# Fitting an antibody to the helices of a chemotaxis protein

How does an antibody grip a surface where oily side chains sit among glutamines and charged residues? Covering hydrophobic groups is usually rewarding, but polar groups stripped of their water need new partners. That is the problem posed by a mostly helical site on a methyl-accepting chemotaxis protein from Crocosphaera.

Target sequence, possibly a single domain: MTQKMAQESESYRRTEDIKKVLQVADIFEETSQQMKKLKIEDEKLQEYQMGFADIYQGNADTTRQFVAALNDKDIDTAKLMQQQVQQLGKKEQEFGAKMKDYCQDN

Starting antibody Fv: VH: EVQLQQSGAELVRAGSSVKMSCKASGYILILDIENWVKQRPGQGLEWIGYILSAIGVDKYNEKFKGKTTLTVDKSSSTAYMQLRSLTSEDSAVYFCARENLYPGVPSNDYWGQGTTLTVSS VL: DISMTQGTSSLSARLGDRVTISCRASQDINNALNWYQQKPDGTVSLLIYYADNLASGVPSRFSGSGSGTDYSLTISTLEQEDIATYFCQQSLQDPLTFGGGTKLEIK

A model of the two together, with the target as the first chain:
């Protein structure tokens, strides 16, 4: 009885954790789509706009691949997807710094 | 903050088995991976295997298959490693290390203090 | 198996020196490389993950670099508390493997 209750609680927490991870992926994808919809006339800012949109879509796709890997019990792939999300975060920081420098010069 | 507390030093007879523990305290993530590592003087560090009990996955370095069994007691947040058919080659310090798997969270890795195993003939 | 080679097993340097520890993988590991510090009391902690990311709480004098098969750990300004043995470890594929370690001493 106690063991059965513990197993059900564990399953619920696992389901909620995966659900939260997929919600983050949905947020990234929505952010990418909103970024693409911004009307920007500056060609350089358009380049940054598209770059950010690609990064956010990449985050969404990679996060979904992470969940797929967990469902397949493929931990090696899950670790690779975790690392790819970290690299996309670094790319976002680099783009943010370049955009800030561009805006300060112009 | 996670801390890993390993069981105390063991002195055991060759041919016997030993089971050592690694208990986590503090905030615990359900998708953390429990790794085990062997360190002998002059041999460096060797990865033994890992267990991710939340999805029922374990994996062993081929070198340690048959020698080791990894288990987790989820109710106490304690991982166990059993070594069987002990020889002097098994005398070492054994570490547990918990690895965060969640995407978008900075990677972290927490190591226990090590358990010294001495196998006497 | 991917073997990891640290060409120097022992290193002596002065306080304030810049120290670089190298690590080579037997094949391309696509930046899947961690650096660990083992203090003299045996305590192990993560310094660098995925080649160049600083782990939480690690001083900024530590940095990682490299790609492909060749990686480095750099301590920009050596401090007394940096006396330790440093291990690289590949995280690309099982079995996970470690370099032989580089023991750092202050002369």
């Amino acid at each position: 009885m106690t063991q059965k209750m513990a197993q059900e609680s564990e399953s619920y927490r696992r389901t909620e954790d995966i659900k939260k991870v997929l919600q983050v992926a949905d947020i990234f994808e929505e952010t990418s789509q909103q970024m693409k919809k911004l009307k920007i006339e500056d060609e350089k800012l358009q380049e940054y706009q598209m770059g950010f949109a690609d990064i956010y879509q990449g985050n969404a796709d990679t996060t979904r691949q992470f969940v797929a890997a967990l469902n397949d019990k493929d931990i090696d792939t899950a670790k690779l997807m975790q690392q790819q999300v970290q690299q996309l975060g670094k790319k976002e920081q680099e783009f943010g710094a370049k955009m800030k420098d561009y805006c300060q010069d112009n | 903050e996670v801390q890993l507390q390993q069981s105390g030093a063991e002195l055991v007879r060759a041919g016997s088995s030993v089971k050592m523990s690694c208990k986590a305290s503090g905030y615990i993530l359900i998708l953390d991976i429990e790794n085990w590592v062997k360190q002998r003087p002059g041999q460096g560090l060797e990865w033994i295997g890992y267990i991710l009990s939340a999805i029922g996955v374990d994996k062993y370095n081929e070198k340690f298959k048959g020698k080791t069994t990894l288990t987790v007691d989820k109710s106490s947040s304690t991982a166990y490693m059993q070594l069987r058919s002990l020889t002097s080659e098994d005398s070492a310090v054994y570490f547990c290390a918990r690895e965060n798997l969640y995407p978008g969270v900075p990677s972290n890795d927490y190591w226990g203090q090590g358990t010294t195993l001495t196998v006497s003939s | 198996d991917i073997s990891m080679t640290q060409g120097t097993s022992s290193l002596s340097a002065r306080l304030g020196d810049r120290v670089t520890i190298s690590c080579r993988a037997s094949q391309d590991i696509n930046n899947a490389l961690n650096w660990y510090q083992q203090k003299p009391d045996g305590t192990v902690s993560l310094l660098i993950y995925y080649a160049d990311n600083l782990a939480s709480g690690v001083p900024s004098r530590f940095s990682g670099s490299g790609s492909g098969t060749d990686y480095s750990l750099t301590i920009s300004t050596l401090e007394q508390e940096d006396i330790a043995t440093y291990f690289c470890q590949q995280s690309l594929q099982d079995p996970l493997t470690f370099g032989g370690g580089t023991k750092l001493e202050i002369k």

All structures and outcomes here are computed predictions, untested by experiment. Antibody residues are marked heavy or light and numbered sequentially along each chain. Each step is compared with the reference, the best design so far.

## Heavy G104T + light Y50R

What happens when CDR-H3 gains a threonine and CDR-L2 an arginine?

Prediction: The pair is neutral and is not kept. Heavy G104 only grazes target V85, whereas threonine rests against target V24 in a shifted pose. Light R50 keeps the tyrosine's contact with target Q83 but loses Q87.

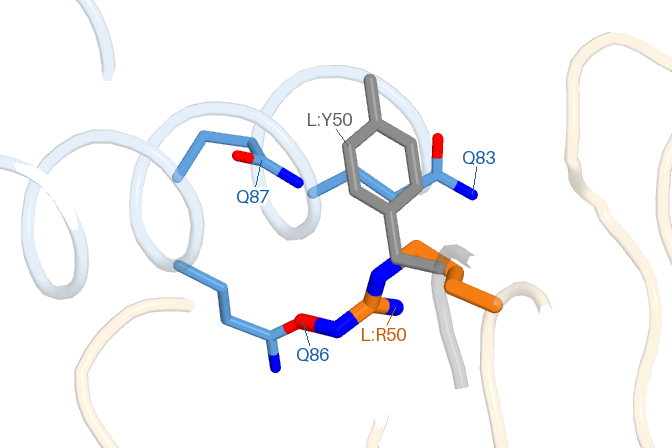
Light Y50R, old side chain in gray and new in orange, with target Q83, Q86 and Q87 in blue. In every panel, a dashed line is a polar contact in that particular model; a bond that most other predictions lack is treated as absent in the text.

## Heavy A54S + heavy V57Y + light Y50Q

Do two hydroxyls in CDR-H2 and a glutamine in CDR-L2 suit the site?

Prediction: The modelled interaction gets weaker. In the reference, heavy A54 makes a backbone hydrogen bond with target R14, heavy V57 lies against target K73 and I75, and light Y50 covers target Q83 and Q87. The variant cannot be placed reliably, so the cause is unclear.

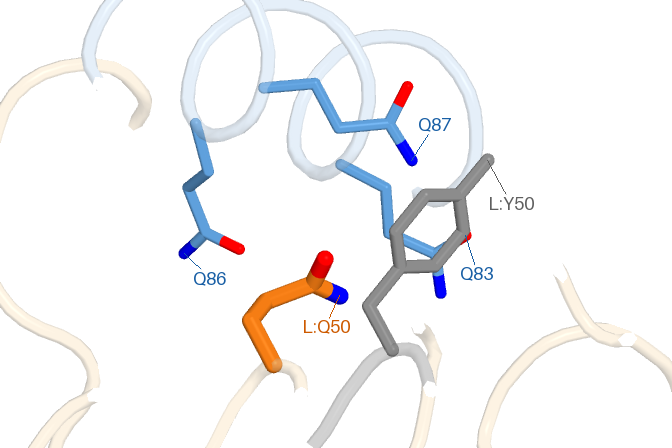
Light Y50Q beside target Q83, Q86 and Q87.

## Heavy I55T + heavy Y102M + heavy P103D

How do threonine in CDR-H2 and methionine and aspartate in CDR-H3 fare?

Prediction: They are computed to be strongly unfavorable. Originally, heavy I55 meets target I75, heavy Y102 has a backbone hydrogen bond with target Q82, and heavy P103 sits against target F66 and V85. No dependable pose emerges for the variant, though a charge beside those last two hydrophobic residues is a plausible liability.

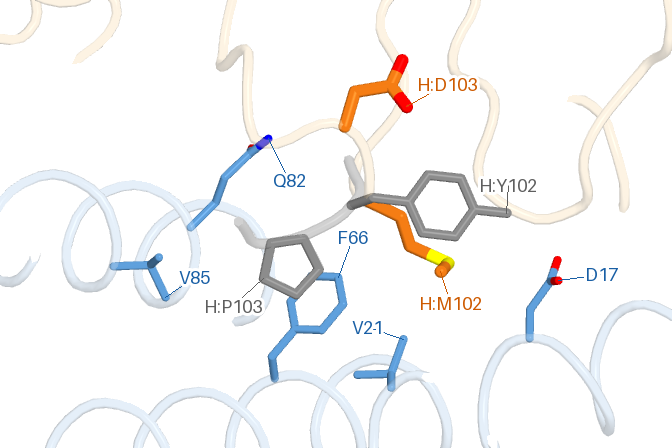
Heavy Y102M + P103D with target D17, V21, F66, Q82 and V85.

## Heavy G104F + light D94T

What if CDR-H3 gains a phenylalanine while CDR-L3 loses an acid?

Prediction: The modelled interaction gets much stronger, and this becomes the reference. Where glycine offered almost nothing, heavy F104 nestles among target V24, F28, T63 and V85. Light T94 removes a negative charge close to target D76.

The pose shifts, bringing heavy P103 against target Q82 and breaking the salt bridge between heavy K59 and target D76. Hydrophobic burial and reduced repulsion may both help, but their shares cannot be separated.

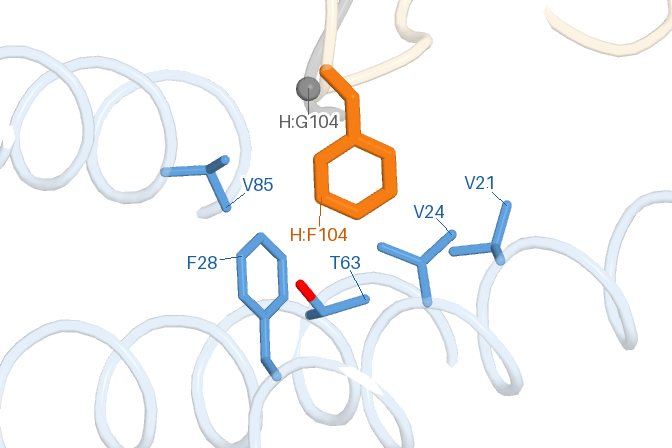
Heavy G104F with target V21, V24, F28, T63 and V85.

## Heavy I30P + heavy F104Y + light L92V

Does a hydroxyl on that ring matter, alongside proline in CDR-H1 and valine in CDR-L3?

Prediction: The set comes out level, so the reference stands. Heavy Y104 keeps the phenylalanine's neighbors and adds a hydrogen bond to target T63. Heavy P30 largely gives up the isoleucine's packing against target R14 and D17, possibly offsetting that gain. Light 92 still only skims target D76.

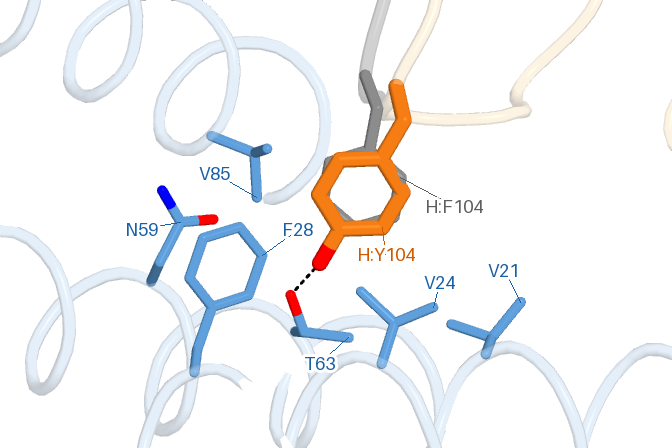
Heavy F104Y with target V24, F28, T63 and V85.

## Heavy S53P + heavy A54G + heavy V105E

What comes of a proline-glycine pair in CDR-H2 and a glutamate in CDR-H3?

Prediction: The combination is predicted to be beneficial and becomes the new reference. The contacts do not explain why. Heavy 53 and 54 have no lasting target contact just before or after the change, and heavy 105 keeps its backbone hydrogen bond with target Q86. An effect on loop shape is possible, since proline and glycine often favor turns.

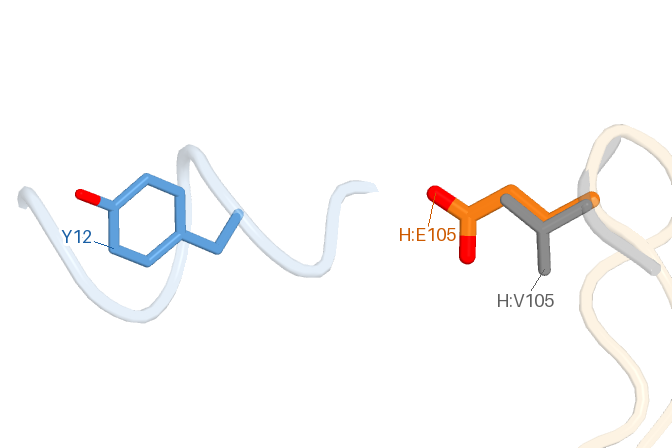
Heavy V105E near target Y12, with the old binder laid onto the new pose.

## Heavy P103G + light L92F

How does the complex respond to glycine in CDR-H3 and phenylalanine in CDR-L3?

Prediction: This variant comes out behind. Heavy G103 trades the proline's packing against target F66, Q82 and V85 for backbone hydrogen bonds with Q82 and Q86. Light F92 reaches target L80 and heavy Y102 gains target T63 and F66, but heavy N100 and L101 lose their backbone bonds with target Q82. Proline may hold the loop in a shape that supports those bonds.

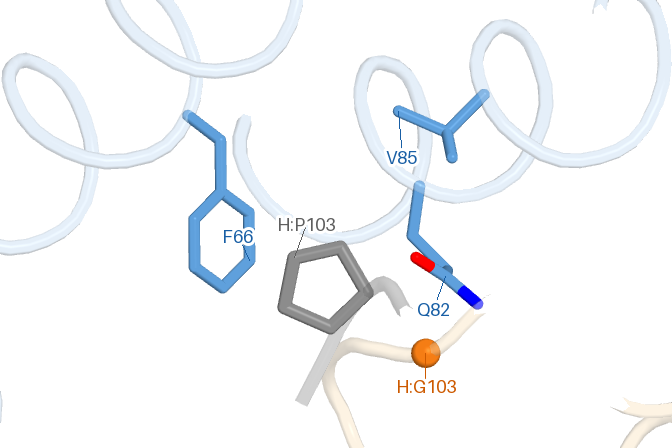
Heavy P103G with target F66, Q82 and V85.

## Heavy I30T + heavy I55L

What if these two isoleucines become threonine and leucine?

Prediction: The modelled interaction hardly changes, and neither mutation is kept. Heavy L55 settles against target L70, which isoleucine only brushed, while heavy T30 loses most of the contact with target E16.

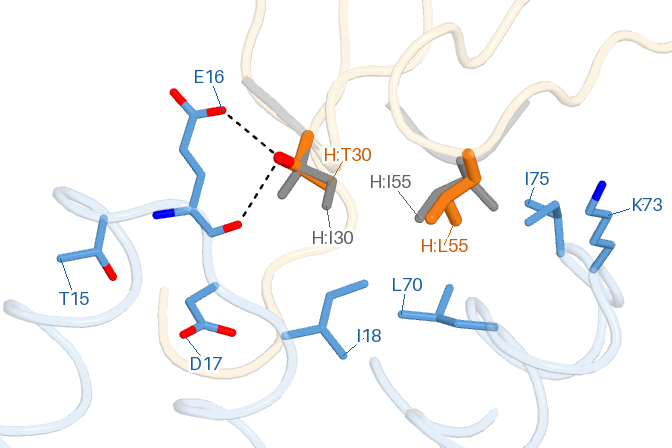
Heavy I30T + I55L with target residues including E16, L70 and K73.

## Heavy I55L + heavy D58T

Does the same leucine behave differently with a nearby acid removed?

Prediction: The result is neutral, leaving the reference in place. Heavy L55 again meets target L70, and heavy 58 has no stable target partner as either residue.

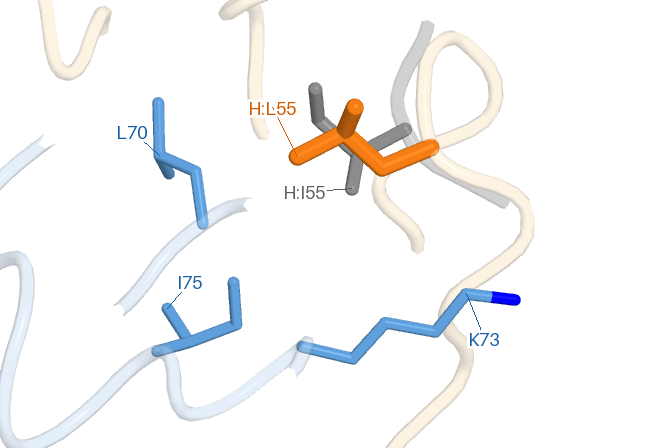
Heavy I55L beside target L70, K73 and I75.

## Heavy I55L + light N31D

What about pairing that leucine with an aspartate in CDR-L1?

Prediction: The pair comes out even and is set aside. Heavy L55 contacts target L70, while light D31 just reaches target Q83, where asparagine made no consistent contact.

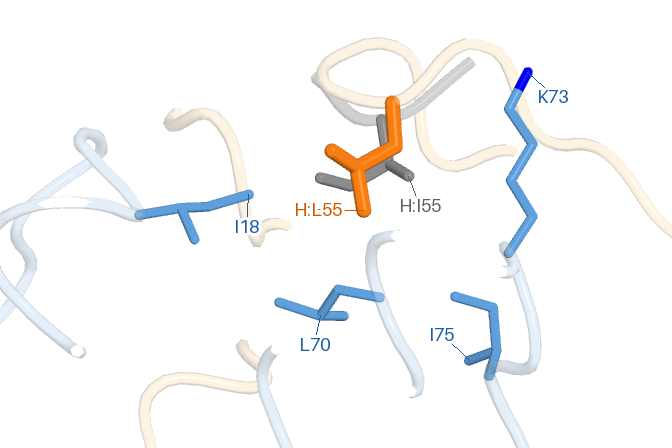
Heavy I55L with target I18, L70, K73 and I75.

## Heavy Y50F + light D52Y

What follows when CDR-H2 loses a hydroxyl and CDR-L2 swaps an acid for a ring?

Prediction: The computed effect is negligible, and the reference stays. Either ring at heavy 50 lies against target I75, suggesting that the hydroxyl is dispensable. Light Y52 gives up the salt bridge with target K90, which may be worth little in competition with water.

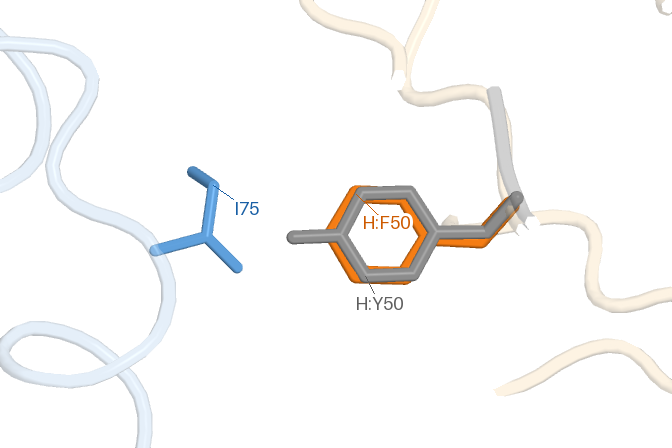
Heavy Y50F beside target I75.

## Heavy I30L + light Y49A

Does it matter if CDR-H1 takes a leucine and a framework tyrosine shrinks?

Prediction: These mutations are predicted to be neutral and are not adopted. Heavy L30 adds target I18 to the existing contact with E16. Light Y49 only brushed target Q86, so alanine has little contact to lose.

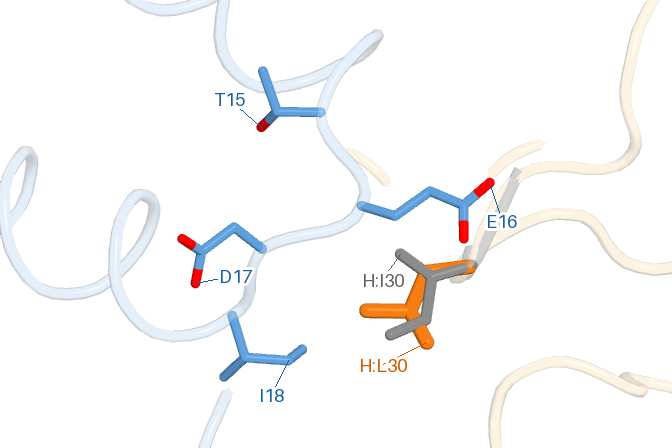
Heavy I30L with target T15, E16, D17 and I18.

## Heavy Y50F + heavy F104L + light L92Y

How does leucine in CDR-H3 fare alongside phenylalanine in CDR-H2 and tyrosine in CDR-L3?

Prediction: The modelled interaction gets weaker. Heavy L104 touches target S9 and F28 but loses V24, T63 and V85, and several CDR-H3 contacts with target Q82 disappear. Heavy F50 stays on target I75, and light Y92 reaches target L80.

Leucine may fill the hydrophobic patch less well than a ring. However, both variants with an aromatic at light 92 fall behind, so that mutation could also contribute.

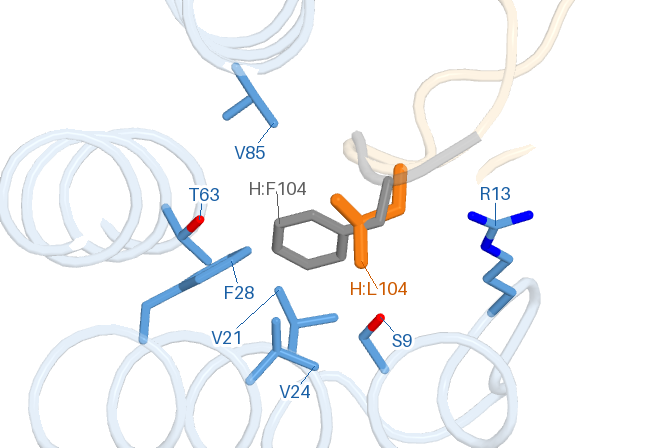
Heavy F104L with target S9, V24, F28, T63 and V85.

## Heavy I28T + heavy I55L + light N31D

What does a CDR-H1 threonine do when added to the earlier leucine and aspartate pair?

Prediction: The design ties with the reference, which is retained. Heavy 28 engages the target in neither form, heavy L55 meets target L70, and light D31 skims target Q83 and Q87. In none of its combinations does heavy I55L yield a computed advantage.

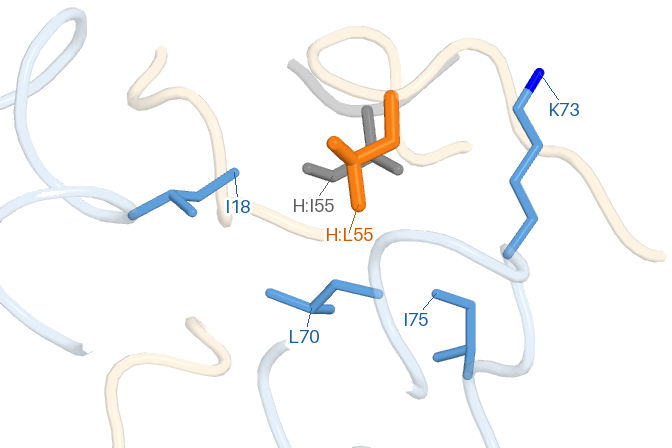
Heavy I55L near target I18, L70, K73 and I75.

## Heavy I30M + heavy L101W + light A32S

What is the effect of tryptophan in CDR-H3, with methionine in CDR-H1 and serine in CDR-L1?

Prediction: The set is predicted to be strongly deleterious. Yet every new residue gains contacts: heavy W101 adds target L70, I75 and A78 to the leucine's F66 and K79, heavy M30 adds target I18, and light S32 hydrogen-bonds to target Q83.

Meanwhile, target Q82 loses its backbone hydrogen bonds with heavy N100 and Y102 and its packing with heavy P103. The bulky indole may push the loop out of position, costing more than the added contacts return.

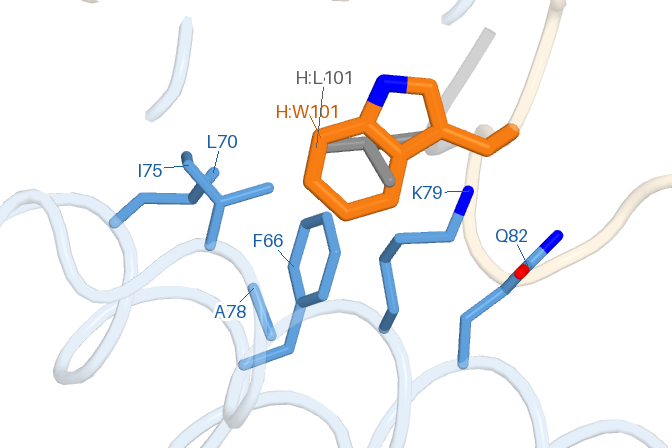
Heavy L101W with target F66, L70, I75, A78, K79 and Q82.

## Heavy D32N + light N30R

Does making the antibody more positive change anything?

Prediction: The modelled interaction stays about the same, and the pair is not kept. Light R30 leans on target L80, which asparagine only grazed, and forms a backbone hydrogen bond with target Q83. Heavy 32 remains without a regular partner. The contacts leave the lack of gain unexplained.

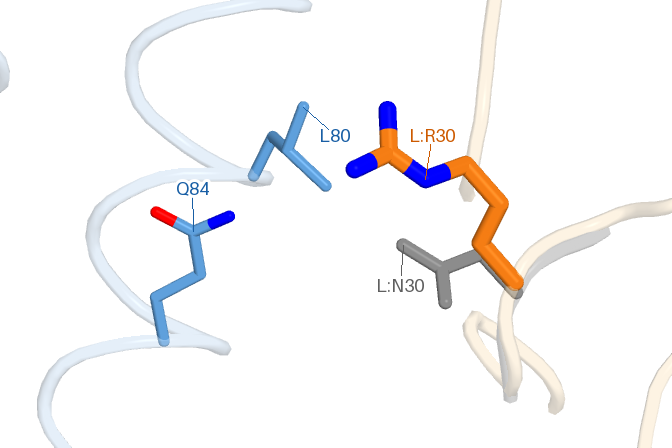
Light N30R beside target L80 and Q84.

## The resulting design

The best design overall carries heavy S53P + heavy A54G + heavy G104F + heavy V105E + light D94T. It comes out far ahead of the start in the prediction, although confidence in its interface is moderate.

Final sequence: VH: EVQLQQSGAELVRAGSSVKMSCKASGYILILDIENWVKQRPGQGLEWIGYILPGIGVDKYNEKFKGKTTLTVDKSSSTAYMQLRSLTSEDSAVYFCARENLYPFEPSNDYWGQGTTLTVSS VL: DISMTQGTSSLSARLGDRVTISCRASQDINNALNWYQQKPDGTVSLLIYYADNLASGVPSRFSGSGSGTDYSLTISTLEQEDIATYFCQQSLQTPLTFGGGTKLEIK

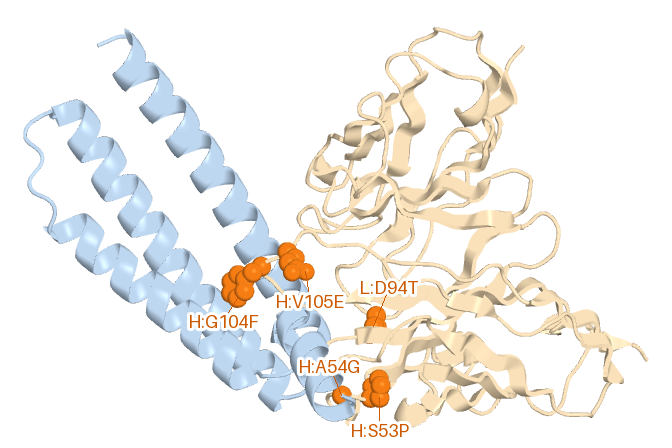
The final complex, with the target in pale blue, the antibody in pale orange and side chains that differ from the start as orange spheres.

## What this target wants

The predictions favor an interface centered on CDR-H3, though every step combines mutations, so preferences at single positions are inferences. They point to phenylalanine or tyrosine at heavy 104, against target V24, F28, T63 and V85. They also favor proline at heavy 103 and a medium-sized leucine at heavy 101, both against target F66, with heavy 100 to 102 keeping their backbone hydrogen bonds with target Q82.

Around this core, heavy L31, Y50 and L52 supply hydrophobic cover for target L70 and I75, and heavy E99 pairs with target K79. The favored design also has an uncharged light 94 near target D76, and heavy P53, G54 and E105 as a group. Heavy 30 and light 49 and 52 appear tolerant.

The predictions argue against glycine or aspartate at heavy 103, tryptophan at heavy 101, smaller side chains at heavy 104 and possibly aromatics at light 92. Above all, they disfavor extra contacts that come at the expense of the loop's fit around target Q82.